# Substitutions in a minibinder against a bacterial protein-tyrosine-phosphatase

The starting design was a 71-residue helical minibinder, modelled against a protein-tyrosine-phosphatase from Pseudomonadota.

Target sequence: MTIHLLFVCLGNICRSPMAEFLMREKIKQAGLETVIKTSSAGTSGWHDGEDMHCGTADILDQCHIDSTGFRSKKVQRQHWQEFDYIIAMDNSNLQDLERLFGHHPDKLFKITELCPDLGYDHIPDPWYSKDFNQTYQLLNPCCDALLARLREKHHL

Starting design: VSHRRFTPAEARRAVRDLYAELVRLGLYDGDDPEREARYRAQGERKLLAAKTMDEGNRFLVRVKRQFIFPS

Folding the sequences together gives this model.
Amino acid sequence: MTIHLLFVCLGNICRSPMAEFLMREKIKQAGLETVIKTSSAGTSGWHDGEDMHCGTADILDQCHIDSTGFRSKKVQRQHWQEFDYIIAMDNSNLQDLERLFGHHPDKLFKITELCPDLGYDHIPDPWYSKDFNQTYQLLNPCCDALLARLREKHHL
Amino acid sequence: VSHRRFTPAEARRAVRDLYAELVRLGLYDGDDPEREARYRAQGERKLLAAKTMDEGNRFLVRVKRQFIFPS
């Protein structure tokens, strides 16, 4: 009955935590917080146990979204059984996940595939651009599309 | 001994010094004072919430790492 989502990026401090908490807020506003659960992880483990990036926390603060208690973690093989959808931010994340889990496009896909008109085929790593607002502007419609797809597929 | 906590003045100074160091190292672009003020306020809140000076100092190290390694 409960649907579990795992958002995945490289370090699990910028993109995937932003997606986790944005999506959690959208799920809450839709009245679905007991039906759909969110988490996030990273492919690298470089930041395991660390706080989310201050840029991501800044965006979430501006949205009035509480992220207290977040700690980064690395994606693990047992996550395949624990999550119904595993959602990558870019092609490198997707390639790493496919190496671990195989090719399963209905469960394991890139978040931008849900928004073909976005003008981007991935979520850029804001570590390079320092532009966390761009990350938000791309993720926000992708999370809207994800919620709509989940509601349709699972009759919510 | 590191059982004591940061005072507000110590937290402000530590965060100021962190961001000045990040700028000197080329790891942070100091061209947006409003964004920097928000980041520094976050850091100050975290240091004041830390139970010990050691916990606060480890947090400062983690913030620095956020600018060194890709995310």

All structures, and all verdicts on whether binding rose, fell or held, were computed rather than measured.

On the binder's second helix, R38, R45 and K46 formed salt bridges with target D58, D61 and D51, respectively, while Y39 and Q42 rested against target C54. On its third helix, R62, R65, Q66 and F67 lay along the target stretch from W46 to C54. The binder's tail passed target W127 and ended with S71 beside target G11, I13, C14 and D125.

Each mutant was made from, and compared with, the best design so far, called the reference. The starting design was the first reference.

## 1. R62A

The R62A mutant ranked about level with the reference and was not kept. Alanine still touched target E50, but the salt bridge to target D51 disappeared, as did binder F59's contact with that residue. The arginine had also sat near the positive target R71, so relief from repulsion may have offset the lost attraction.

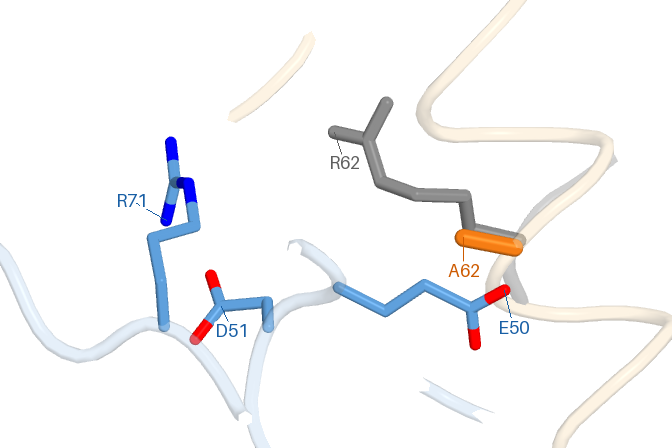
R62A with target E50, D51 and R71, showing the old side chain in gray, the new one in orange and target residues in blue. Each close-up shows one of several predicted models, with close polar atoms joined by dashes; some don't hold up in repeat predictions, and the text doesn't count them.

## 2. Q42N

With Q42N, predicted affinity fell. The binder's glutamine had leaned on target C54 and hydrogen-bonded to its backbone, whereas asparagine only grazed target A57 and D61. It carries the same amide on a side chain one carbon shorter, and probably could not span the gap.

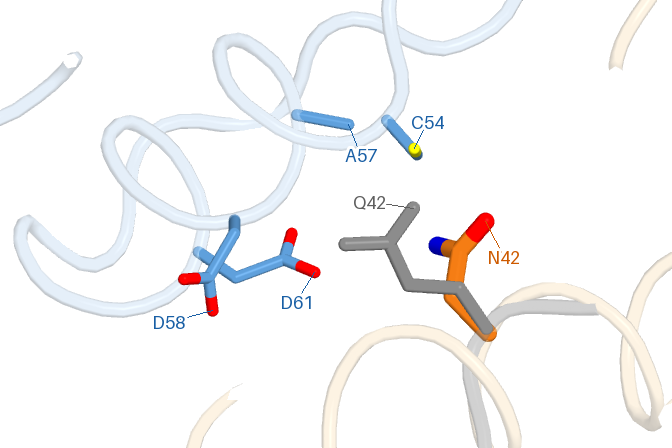
Q42N beside target C54, A57, D58 and D61.

## 3. F67V

F67V, in the third helix, ranked far worse. The phenylalanine had covered target H53 and C54, with its backbone hydrogen-bonded to target W127. Valine retained only a faint contact with that tryptophan, and neighbouring binder Q66 shifted its hydrogen bonds from target M52 and C54 to E50 and D51. A small branched side chain apparently could not fill the space of the ring.

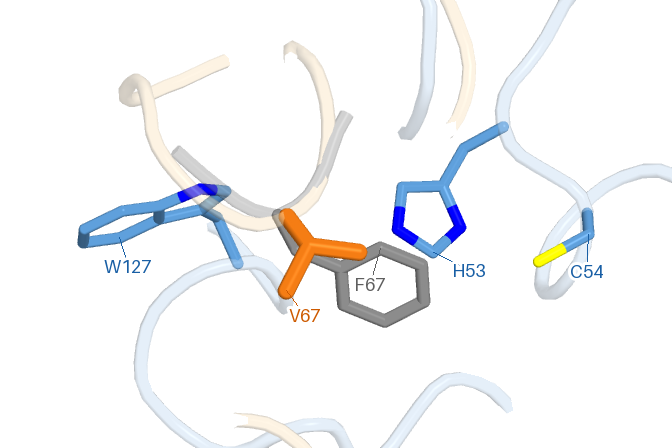
F67V with target H53, C54 and W127.

## 4. Q66W and S71H

Together, Q66W and S71H had a negative predicted effect. Tryptophan spread over more of the target and bonded to the backbone of target D51, but gave up glutamine's hydrogen bonds to target M52, C54 and W127. In the tail, histidine added contacts with target H53 and W127 while losing serine's side-chain hydrogen bond to target D125. Binder F67 also left target C54. The added bulk seemingly did not repay these losses, although neither substitution could be blamed individually.

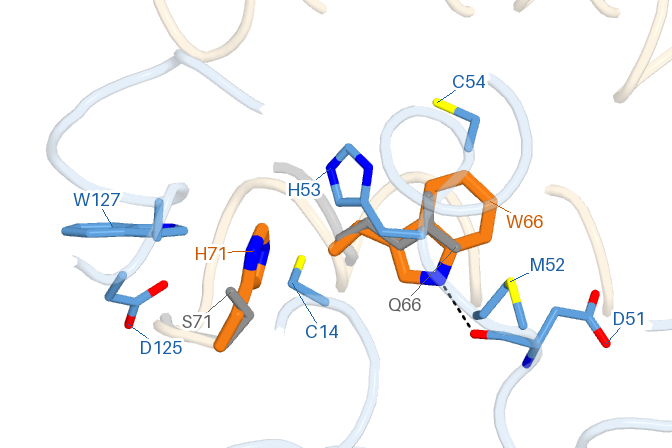
Q66W and S71H among target C14, D51, M52, H53, C54, D125 and W127.

## 5. Q66R

Predicted affinity fell sharply with Q66R. Glutamine had nestled against target I13 and H53, bonding to the backbone of target M52 and C54. The mutant could not be placed reliably on the target, so its contacts were unknown. A longer, charged side chain may have been hard to accommodate there.

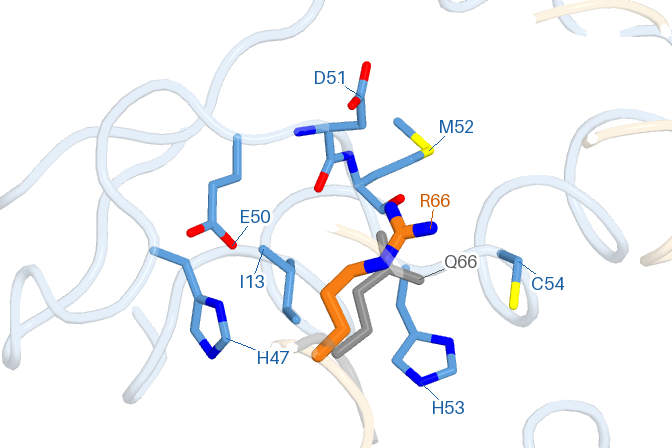
Q66R laid onto the reference pose, with target I13, H47 and E50 through C54.

## 6. R65P

The predicted effect of R65P was strongly negative. Arginine had formed a salt bridge with target E50 and a hydrogen bond to the backbone of target W46, and the proline mutant yielded no trustworthy binding arrangement. Proline lacks the backbone amide hydrogen that a helix relies on, so it plausibly distorted the third helix just ahead of binder Q66 and F67.

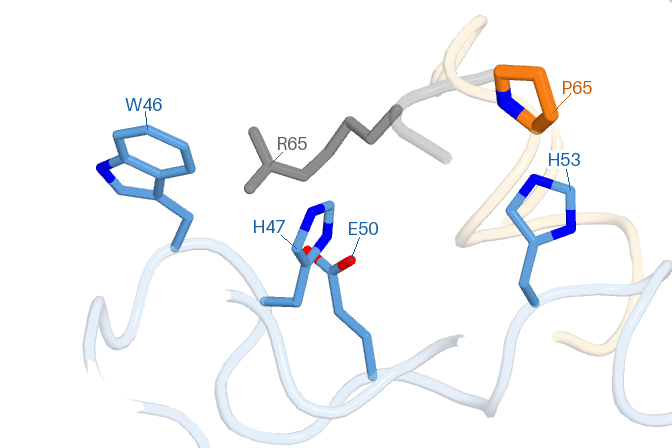
R65P superimposed on the reference pose, with target W46, H47, E50 and H53.

## 7. Q66M

Q66M left predicted affinity essentially unchanged and was not carried forward. Methionine lost the hydrogen bonds to the backbone of target M52 and C54, but stayed against target I13 and H53, reached target D51 and preserved the backbone bond to target W127. Set beside tryptophan and arginine, this suggested that a flexible, uncharged side chain of moderate size mattered more than the amide itself.

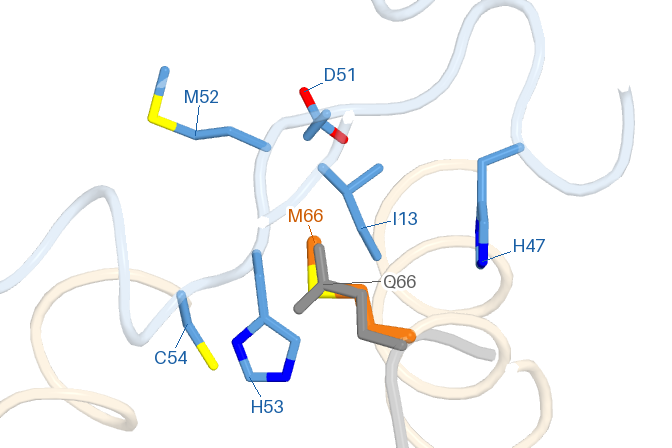
Q66M with target I13, H47 and D51 through C54.

## 8. I68M

The predicted effect of I68M was neutral, and the reference stayed in place. At the end of the third helix, isoleucine and methionine alike merely brushed target W127. With so little contact, exchanging one hydrophobic side chain for another probably had little to alter.

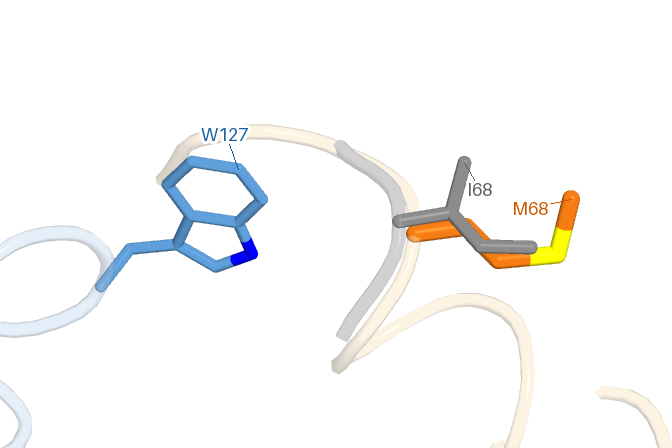
I68M next to target W127.

## 9. R65Y and Q66M

The mutant combining R65Y and Q66M ranked worse. Tyrosine only skimmed target H47 and E50, without arginine's salt bridge or its bond to target W46. Methionine lay against target I13, D51, M52 and H53, again lacking glutamine's side-chain hydrogen bonds. Since Q66M alone had been neutral, the cost pointed either to the tyrosine or to the pairing.

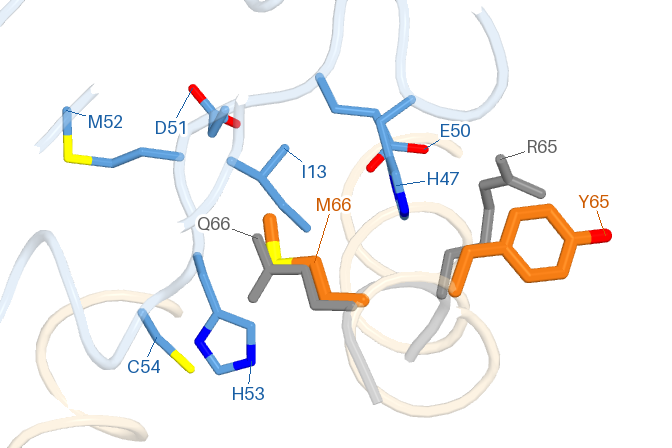
R65Y and Q66M with target I13, H47 and E50 through C54.

## 10. R65Y

On its own, R65Y ranked about the same as the reference and was not kept. Tyrosine made only marginal contact with target H47, and binder F59 and R62 lost their hold on target D51. However, binder Q66 gained hydrogen bonds to target E50 and the D51 backbone.

Methionine's side chain could not have supplied those bonds, which may explain why individually tolerated substitutions were costly together. The result also suggested that proline had done more harm at this position than simply removing arginine's contacts.

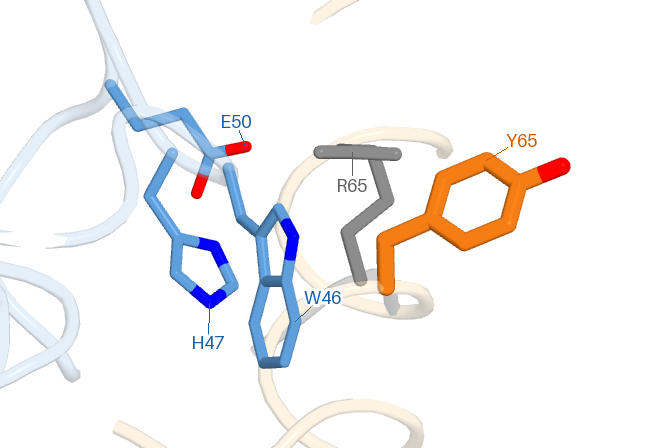
R65Y beside target W46, H47 and E50.

## 11. R38D

R38D caused a large fall in predicted affinity. On the second helix, arginine had rested on target D58 in a salt bridge, and aspartate instead placed a negative charge beside that carboxylate. Turning attraction into repulsion was the likely cause. Farther away, binder F59 and R62 disengaged from target D51 and binder Q66 gained hydrogen bonds, but the same shifts had accompanied the neutral R65Y.

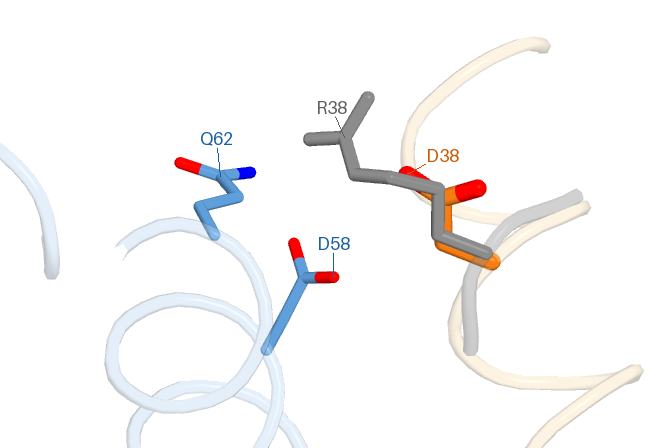
R38D with target D58 and Q62.

## 12. F69I

With F69I, predicted affinity rose, and this mutant became the reference. In the tail, phenylalanine had contributed only a backbone hydrogen bond to target W127. Isoleucine kept it, settled against target W46 and H47, and added a backbone bond to that histidine. Binder S71 meanwhile gained contact with target W127 and lost its backbone bond to target D125. The compact branched side chain seemed to fit this aromatic surface better than another ring did.

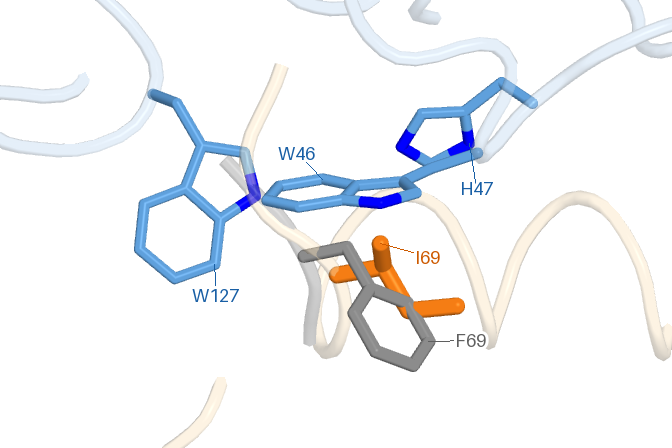
F69I among target W46, H47 and W127.

## 13. L27P

L27P ranked worse than the new reference. Both leucine and proline, in a binder loop, made only glancing contact with target K130, so the contacts did not explain the result. Proline may have restricted the loop's shape unfavorably.

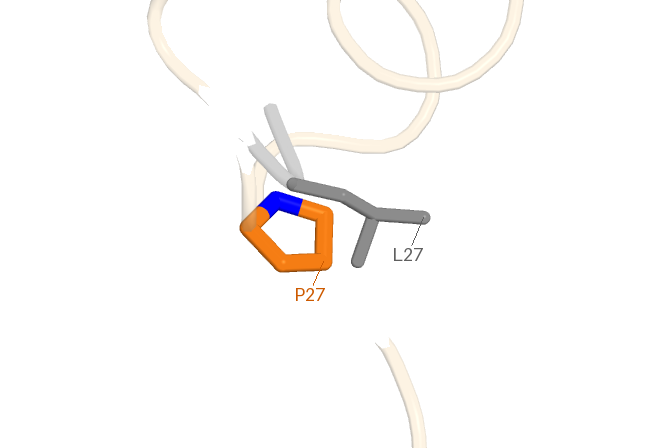
L27P in the binder, with no target residue near enough to be drawn.

## 14. R38K and S71M

Pairing R38K with S71M had a strongly negative predicted effect. Lysine still touched target D58 but formed no salt bridge, despite its positive charge. Methionine extended to target H53 and P126 and replaced serine's side-chain hydrogen bond to target D125 with a backbone one. Binder Q66 also lost its bond to target W127, and binder F67 its contact with target C54. The missing salt bridge, crowding at the tail or both could have been responsible.

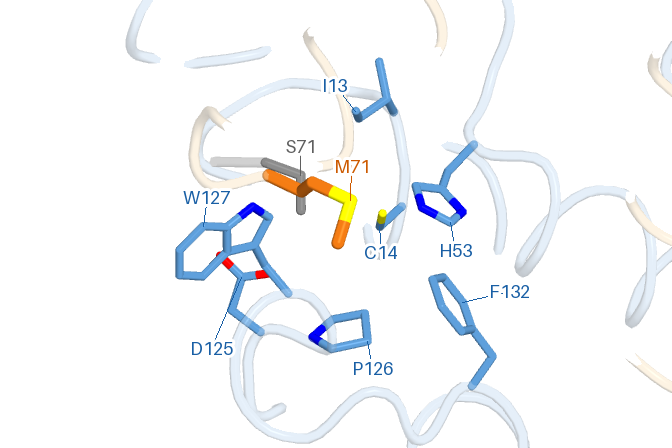
S71M with target I13, C14, H53, D125, P126, W127 and F132.

## 15. R62N and V63R

The mutant carrying R62N and V63R ranked better, and both substitutions joined F69I in the reference. Asparagine remained against target E50, shedding the salt bridge to target D51 along with the like-charge approach to target R71. At binder position 63, valine had made no consistent contact, whereas the longer arginine reached target C54. The neutral R62A had made a similar trade, hinting that the new contact helped, but neither substitution was tested alone.

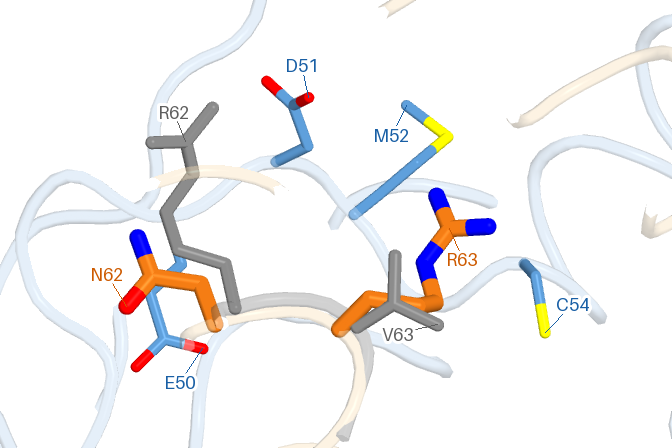
R62N and V63R with target E50, D51, M52 and C54.

## 16. Q42I

The predicted effect of Q42I was positive, and it was added to the reference. Isoleucine gave up glutamine's contact and hydrogen bond with target C54 and sat against A57 and D58 on the target helix. Elsewhere, binder E55 gained a salt bridge with target R71, and binder R63 a hydrogen bond to the backbone of target M52. Nonpolar packing beside the small alanine may have seated the binder more favorably overall.

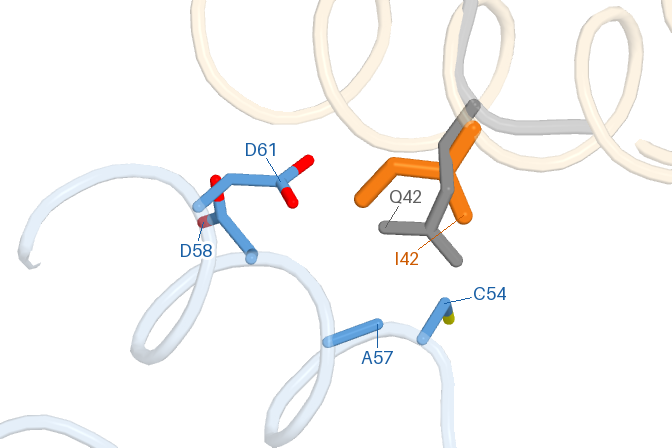
Q42I beside target C54, A57, D58 and D61.

## 17. R63W

Predicted affinity fell with R63W, so arginine was retained. It had touched target C54 and bonded to the backbone of target M52, whereas tryptophan scarcely met the cysteine. Binder E55 lost its salt bridge, binder K46 no longer packed against target D51, and binder Q66 exchanged a hydrogen bond to target E50 for bonds to the M52 and C54 backbone. A rigid ring apparently could not follow the path of the slender, flexible arginine.

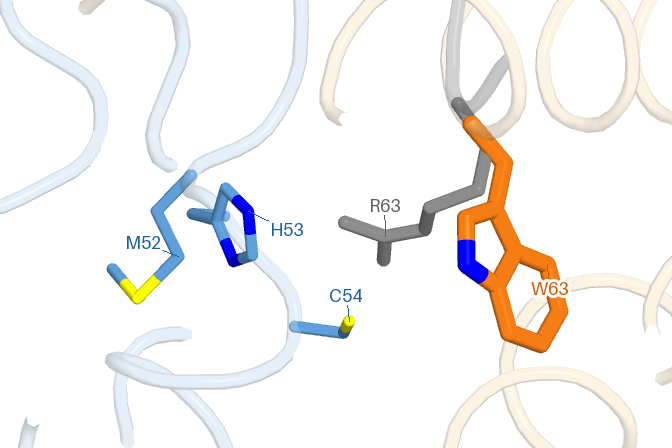
R63W with target M52, H53 and C54.

## 18. I42N

I42N ranked worse, and isoleucine stayed. Its close fit against target A57 and D58 gave way to slight contact with target A57 and D61, and the salt bridge between binder E55 and target R71 disappeared. As in mutant 2, asparagine seemed poorly suited, offering neither glutamine's reach nor isoleucine's nonpolar surface.

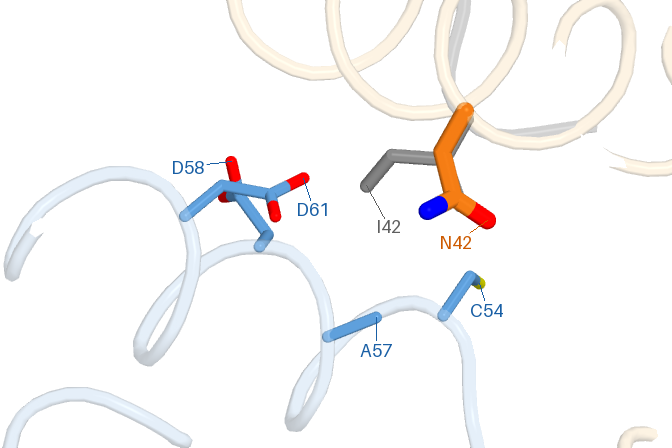
I42N beside target C54, A57, D58 and D61.

## The resulting design and the target's preferences

The best design overall was mutant 16, which carried Q42I, R62N, V63R and F69I. It ranked far better than the start, and its interface was predicted with confidence.

Final design: VSHRRFTPAEARRAVRDLYAELVRLGLYDGDDPEREARYRAIGERKLLAAKTMDEGNRFLVNRKRQFIIPS

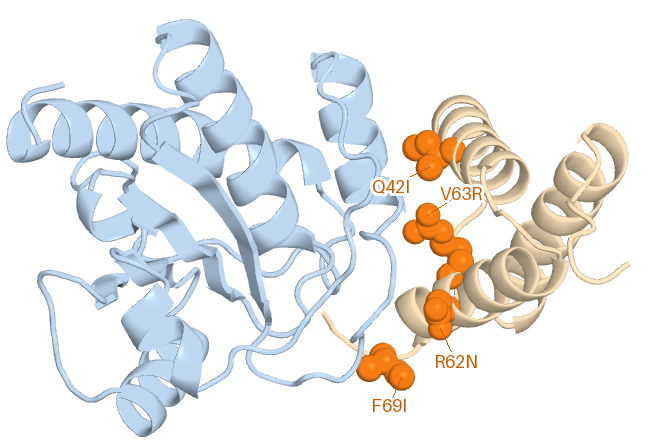
The whole final complex, with the target in pale blue, the binder in pale orange and side chains that differ from the start as orange spheres.

On the binder's second helix, the predictions favored positive charges facing the target's acidic residues, most clearly R38 opposite target D58. Binder R45 and K46 paired with target D61 and D51, and binder Y39 covered target C54, G55 and D58, though these were never varied. Position 42 did best with a branched hydrophobic side chain beside target A57.

On the third helix, they favored the aromatic F67 over target H53 and C54, and a flexible, uncharged residue at 66, with glutamine the safer choice when R65 was replaced. Position 62 did not need its charge, and asparagine there worked well alongside a long hydrogen-bond donor, arginine, at 63. In the tail, they favored isoleucine at 69 against target W46 and H47. The small S71 remained bonded to target D125, although larger residues there were tested only alongside other substitutions.

The predictions argued against a negative charge at binder position 38, asparagine at 42, tryptophan at 63, arginine at 66, a small side chain such as valine at 67, and proline at 27 or 65. They also cautioned against assuming that more contact means better binding, or that substitutions neutral on their own stay neutral together.